# Editing a minibinder against a Staphylococcaceae N-acetyltransferase

Target N-acetyltransferase: MVEVKHSNHKFYVGESEDHVDAYMSYVPSGKQRIIIDHTEVGESLQGQGVGKQLVKAAVEYARENDLKILATCPFAKGVLEKTTEYHDVYQK

Starting binder: HLEIYFDYDKKNNEYIIIFIFYEEGRDSTWQIIVLFKIINGKIKDARIEIYEKFKDGSYKRKTIIL

Predicted structure:
């Protein structure tokens, strides 16, 4: 399991927000909504489920802050669609 | 490169159209988000949110009320 950090409109794995090995970015939109728009997982982390952990972090953040999640990023969209537990904050 | 997404936020009764403009090798991407409601056959509360997003996660935002 890797530690997912949150700063500057992204969830990331790495030493600092300036040295990330993987990240998932978003923009706020409207009153209580974020739009996940990009996911990158570095080669050293591929095959370890890091992308799914980034989505989980985004869902937890949305729950804590009463936010709705939309996704334009194909990876995040796919995970959110398939994971029915996340549909409290994600609407298809 | 242009991508277009459509969504509807049922909780807020809001229609959302997202235009994403990006090019390989640029330091930023552009997102234009059109937001509105339809009430009694009329468009209400329409606005445009324009984002220039940078790789570090920061962005510049402009909102245009329609």
């Amino acid at each position: 399991m890797v530690e997912v950090k949150h700063s500057n409109h992204k969830f990331y794995v790495g030493e600092s927000e300036d040295h990330v090995d993987a990240y998932m970015s978003y923009v706020p939109s409207g009153k209580q909504r974020i739009i996940i728009d990009h996911t990158e997982v570095g080669e050293s982390l591929q095959g370890q489920g890091v992308g799914k952990q980034l989505v989980k972090a985004a869902v937890e953040y949305a729950r804590e802050n009463d936010l709705k999640i939309l996704a334009t990023c194909p990876f995040a969209k796919g995970v959110l669609e398939k994971t029915t537990e996340y549909h409290d904050v994600y609407q298809k | 490169h242009l991508e277009i997404y459509f969504d509807y936020d049922k909780k807020n009764n809001e229609y959302i159209i997202i235009f994403i403009f990006y090019e390989e090798g640029r330091d930023s991407t552009w997102q234009i988000i059109v937001l509105f409601k339809i009430i009694n056959g009329k468009i209400k509360d329409a606005r445009i949110e324009i984002y220039e997003k940078f790789k570090d996660g920061s962005y510049k935002r402009k909102t245009i009320i329609l």

All structures and binding outcomes here are computed predictions, with no experiment behind them.

## Q31F + I33T + K53R + Y59E

Computed against the starting design, Q31F + I33T + K53R + Y59E is strongly positive for binding. Binder Q31 hydrogen-bonds to target D37, whereas F31 lies against target V27, I35 and D37, plausibly a better match for a partly hydrophobic patch. Binder I33 only grazes the target, but T33 hydrogen-bonds to target S29.

Binder R53 keeps the lysine's salt bridge to target D37 and trades a hydrogen bond with target S25 for one with the Y26 backbone. Binder E59 keeps the tyrosine's hydrogen bond to target H9 but loses its packing against H9 and P28. The pose also shifts, so no single edit can take the credit. All four carry forward.

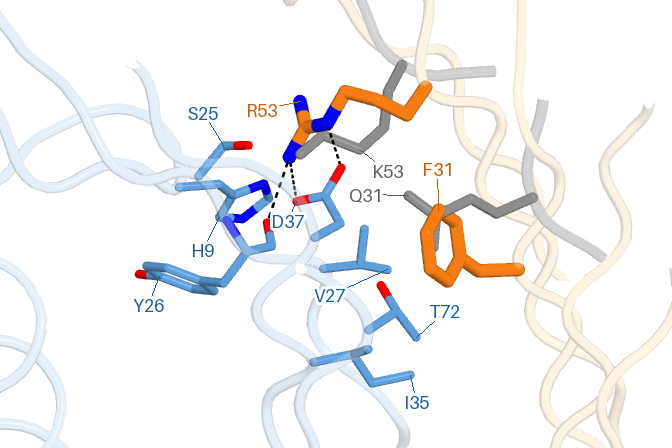
K53R and Q31F near target Y26, V27, I35 and D37, with old side chains gray, new ones orange and target residues blue. Dashes in these pictures mark polar contacts in a single prediction; some don't hold up in repeat predictions, and the text doesn't count them.

## D27E

The D27E mutant shows essentially unchanged predicted binding. Neither acid makes a lasting target contact, so the extra length presumably has nothing to act on. The edit is dropped.

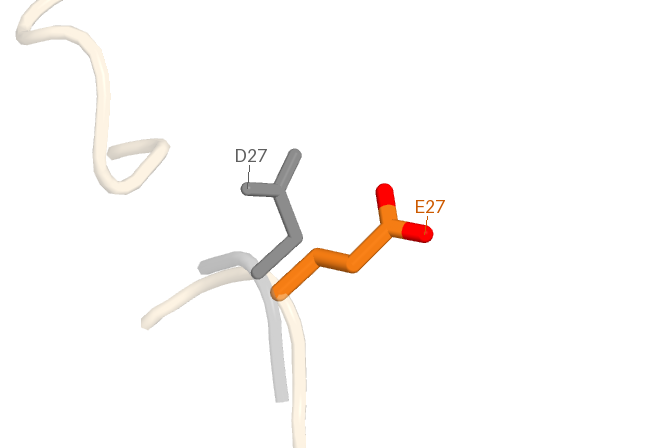
D27E, with no target residue close enough to draw.

## E3Q

Should E3Q be made, recognition of the target is expected to continue much as before. The binder loses a glancing contact with target T72, while its R61 gains a hydrogen bond to target H9. E3 stays.

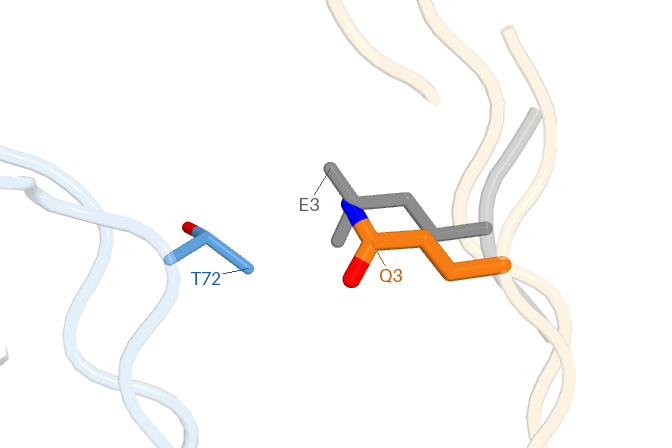
E3Q near target T72.

## D9I

The D9I mutant's predicted affinity is far lower than that of the best design so far. Binder D9 rests against target Q32, but with isoleucine the binder cannot be placed reliably. A branched hydrocarbon may suit this polar neighbour poorly, although that contact hardly explains so large a loss. D9 stays.

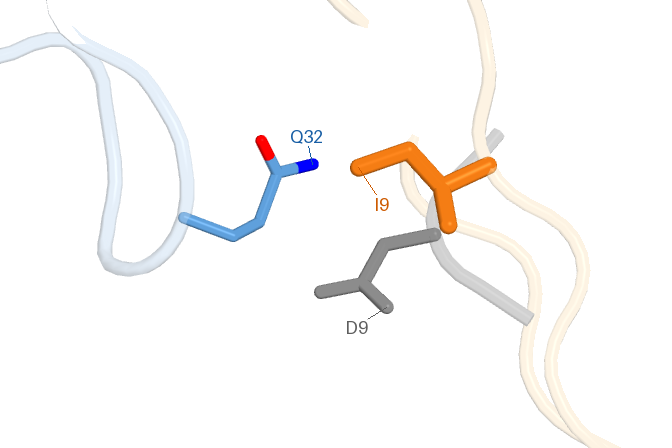
D9I laid onto the earlier design's pose, near target Q32.

## D9S + F31W + E49T + E59N

Should D9S + F31W + E49T + E59N be adopted, the target is predicted to be held far more weakly. The original residues meet target Q32, the V27/I35/D37 patch, the G30 backbone and H9, respectively. No dependable binding arrangement emerges for the mutant, and the blame cannot be divided among its edits. All are dropped.

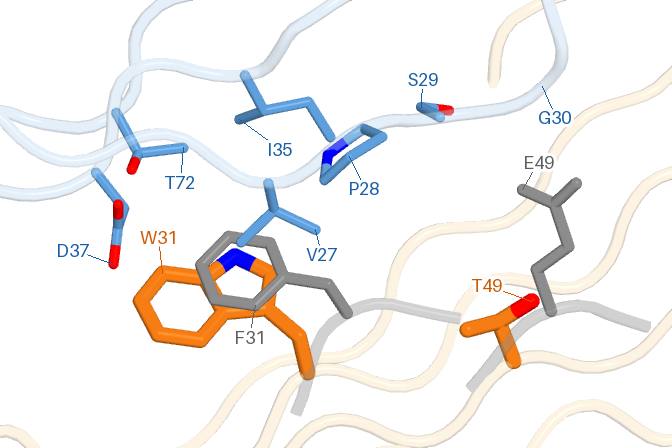
F31W and E49T laid onto the earlier design's pose, near target V27, G30, I35 and D37.

## I16S

Under I16S, the modelled interaction with the target is favoured. Binder I16 has no lasting target partner, whereas S16 hydrogen-bonds to target R33. A small hydroxyl probably suits the arginine's charged tip better than a hydrocarbon does. The edit carries forward.

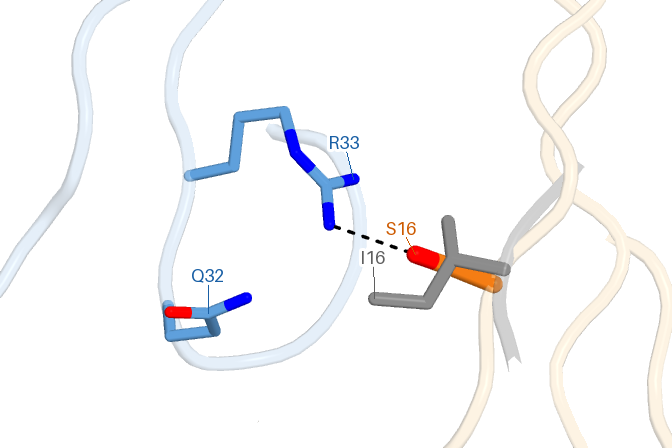
I16S near target Q32 and R33.

## Y51F

Computed against the best design so far, Y51F is positive for binding. Both rings lie against target V27 and P28, and binder R61 now also settles against target H9. The tyrosine hydroxyl may be a liability beside these nonpolar side chains. F51 carries forward.

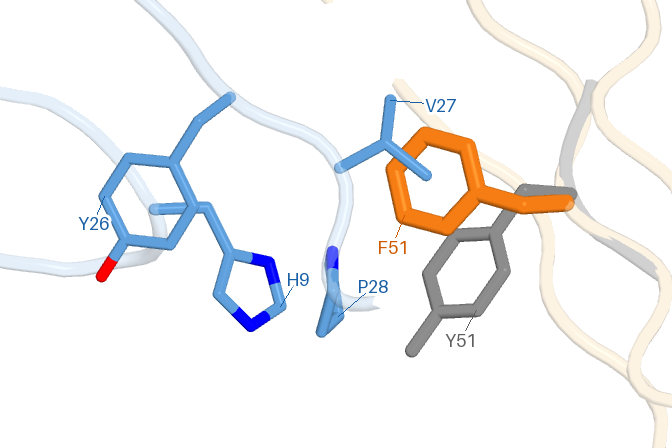
Y51F near target H9, V27 and P28.

## E49H

The E49H mutant shows reduced predicted binding. Binder E49 hydrogen-bonds to the backbone of target G30, which histidine merely brushes. The lost bond is the likely cost, and E49 stays.

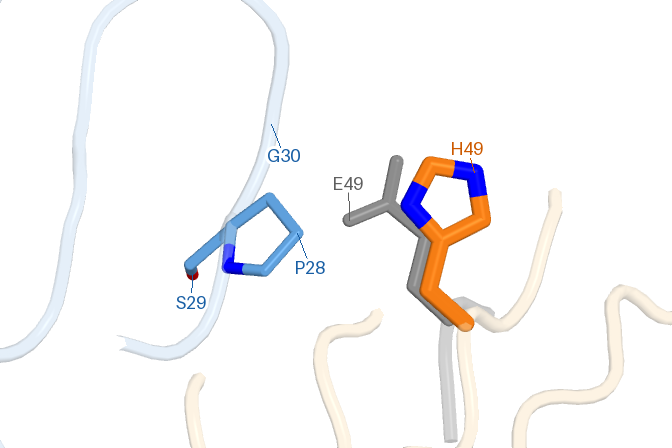
E49H near target P28, S29 and G30.

## E49S

Should E49S be made, recognition of the target is expected to deteriorate. Serine also loses the bond to target G30 and finds no other steady partner. Taken with the histidine result, this suggests that polarity alone is insufficient and that glutamate's reach and carboxylate matter. E49 again stays.

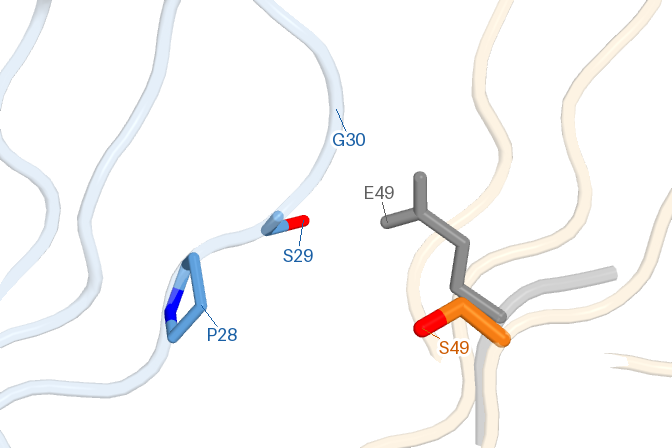
E49S near target P28, S29 and G30.

## G25E + R61Q

The G25E + R61Q mutant's predicted affinity is higher than that of the best design so far. Binder loop position 25 makes no lasting target contact either way. Binder R61 leans on target H9, while Q61 only skims target H9 and P28. These contacts do not explain the gain, and both edits carry forward together.

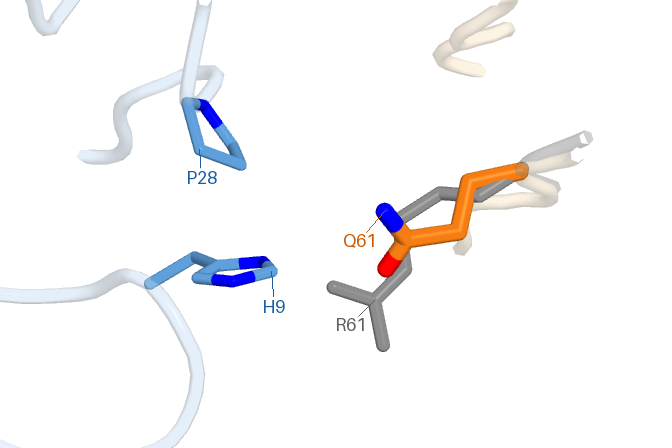
R61Q near target H9 and P28.

## K11Y

Should K11Y be adopted, the target is predicted to be held about equally tightly. The binder loop loses its salt bridge to target D66, and binder D7 loses a hydrogen bond to target Q32. Both seem dispensable, as polar contacts often are when water can replace them. The edit is dropped.

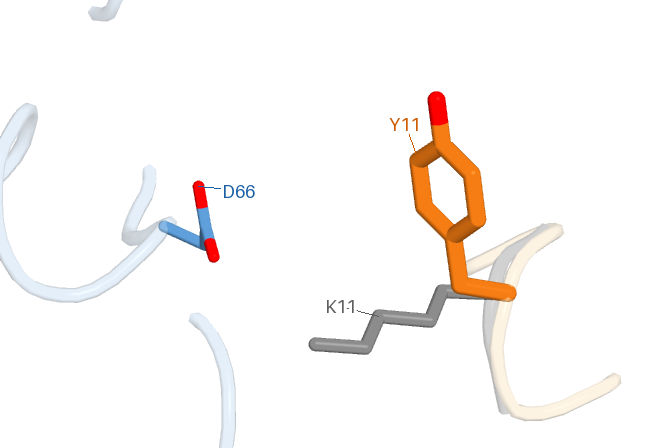
K11Y near target D66.

## K11H + I18W

Under K11H + I18W, the modelled interaction is strongly disfavoured. Binder K11 pairs with target D66 and binder I18 rests on target R33, but the mutant has no trustworthy placement. Since position 11 tolerates tyrosine, the bulky tryptophan is the likelier cause, though it is not tested alone. Neither edit is kept.

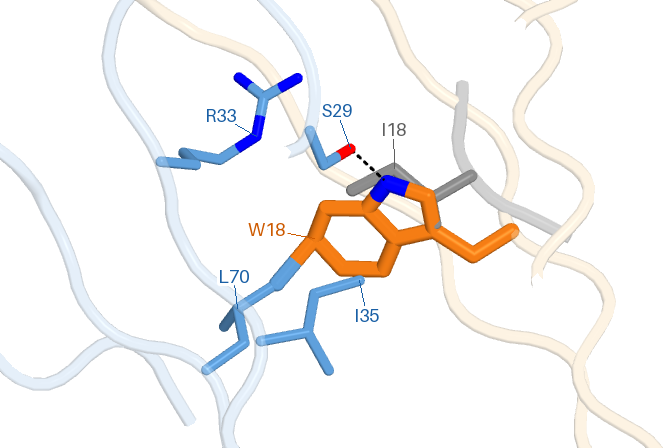
I18W near target R33, I35 and L70.

## F6S

Computed against the best design so far, F6S is about flat for binding. Either side chain makes only marginal contact with target Q91, so the ring appears to add little at the interface. Binder D7 again loses its bond to target Q32 without evident cost. F6 stays.

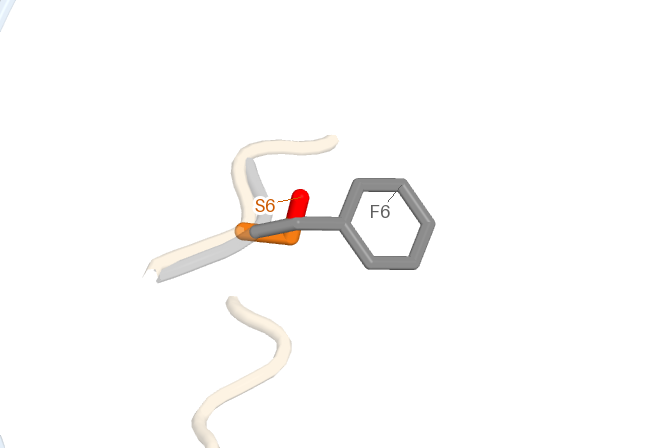
F6S, with no target residue close enough to draw.

## F31Y

The F31Y mutant shows little change in predicted binding. Tyrosine covers target V27, I35 and D37 as phenylalanine does, suggesting that the ring does the work. A hydroxyl thus seems harmless here, unlike at binder position 51. F31 stays.

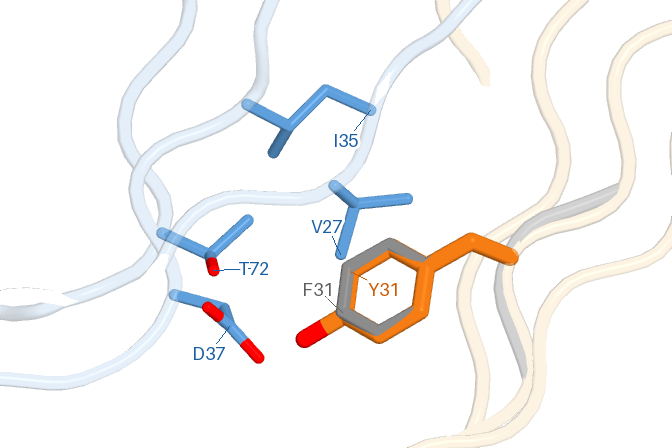
F31Y near target V27, I35 and D37.

## I18M + E59Q

Should I18M + E59Q be made, recognition of the target is expected to worsen. Binder position 18 switches from target R33 to I35, and binder F31 loses touch with I35. Binder Q59 only grazes target N8 and H9, giving up the glutamate's hydrogen bond to H9. Either disturbance could outweigh a new hydrogen bond between binder R53 and target S25. Both edits are dropped.

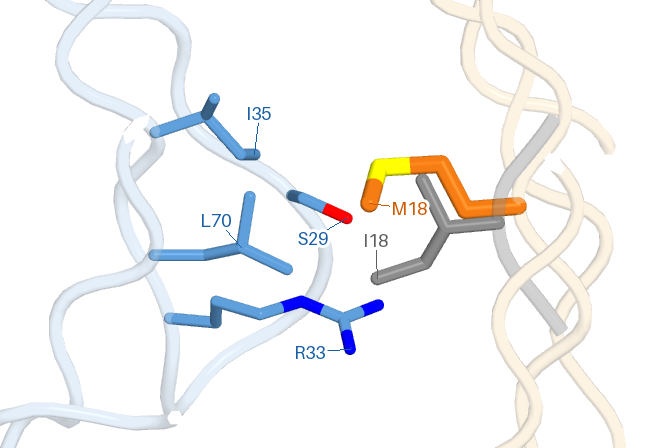
I18M near target R33 and I35.

## H1D + R53K

The H1D + R53K mutant's predicted affinity is lower than that of the best design so far. Binder position 1 has no steady target partner in either form. Binder K53 keeps the salt bridge to target D37 and reaches target S25 and V27, but lacks the arginine's bond to the target Y26 backbone. That loss is a plausible cause, though H1D cannot be excluded and binder D7 also releases target Q32. Neither edit is kept.

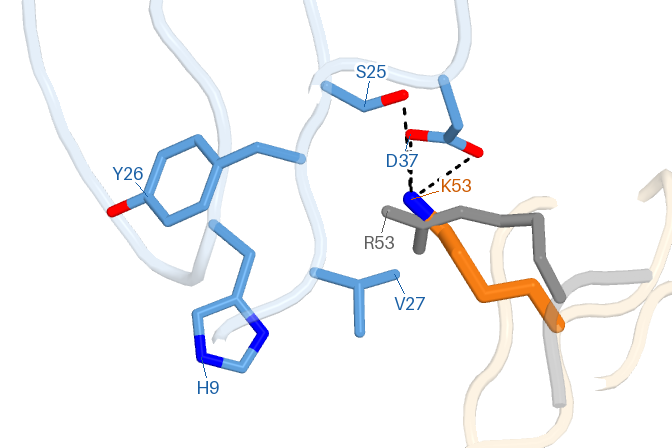
R53K near target S25, Y26, V27 and D37.

## Y5F + R53H

Should Y5F + R53H be adopted, the target is predicted to be held far more weakly. Either ring at binder position 5 sits against target L70. Binder H53 touches target V27 and hydrogen-bonds to target D37, but both the salt bridge and the Y26 backbone bond disappear, as does binder D7's bond to target Q32. The shorter, mostly neutral histidine is the likelier culprit, although the edits are not separated. Both are dropped.

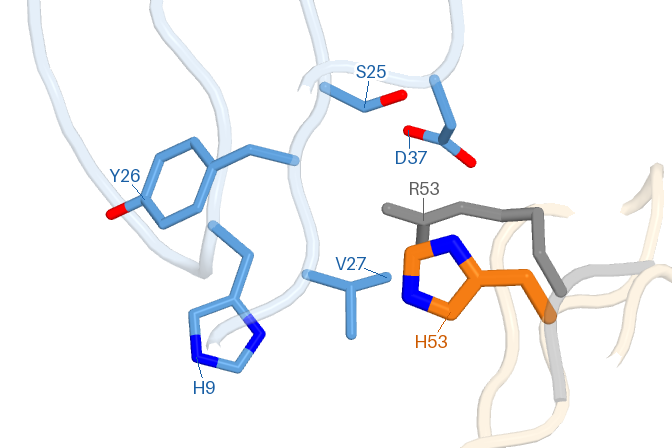
R53H near target Y26, V27 and D37.

## The resulting design

The best design overall carries I16S + G25E + Q31F + I33T + Y51F + K53R + Y59E + R61Q. It is predicted to bind far better than the start, and its interface is modelled with confidence.

Final binder: HLEIYFDYDKKNNEYSIIFIFYEEERDSTWFITVLFKIINGKIKDARIEIFERFKDGSEKQKTIIL

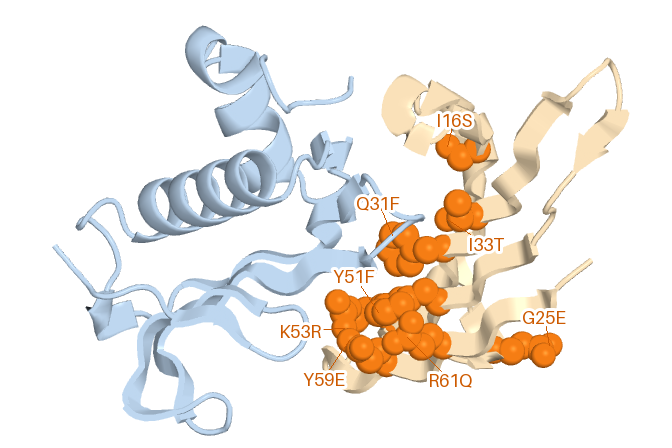
The whole final complex, with the target pale blue, the binder pale orange and side chains that differ from the start as orange spheres.

## What this target wants from a binder

The predictions favour aromatic rings over the nonpolar surface of target V27, P28 and I35: phenylalanine or tyrosine at binder position 31, and phenylalanine at 51.

Around these rings they favour well-placed polar groups. Single edits support binder S16 facing target R33 and binder E49 reaching the target G30 backbone. Combined edits suggest, less directly, binder R53 for target D37 and the Y26 backbone, binder T33 for target S29, and binder E59 for target H9. G25E + R61Q is favoured as a pair, for reasons the contacts leave open.

The edits made alone at binder positions 3, 6, 11 and 27 change little. The predictions argue against isoleucine at binder position 9 and histidine or serine at 49 and, more tentatively, against a larger side chain at 18 or replacing the arginine at 53.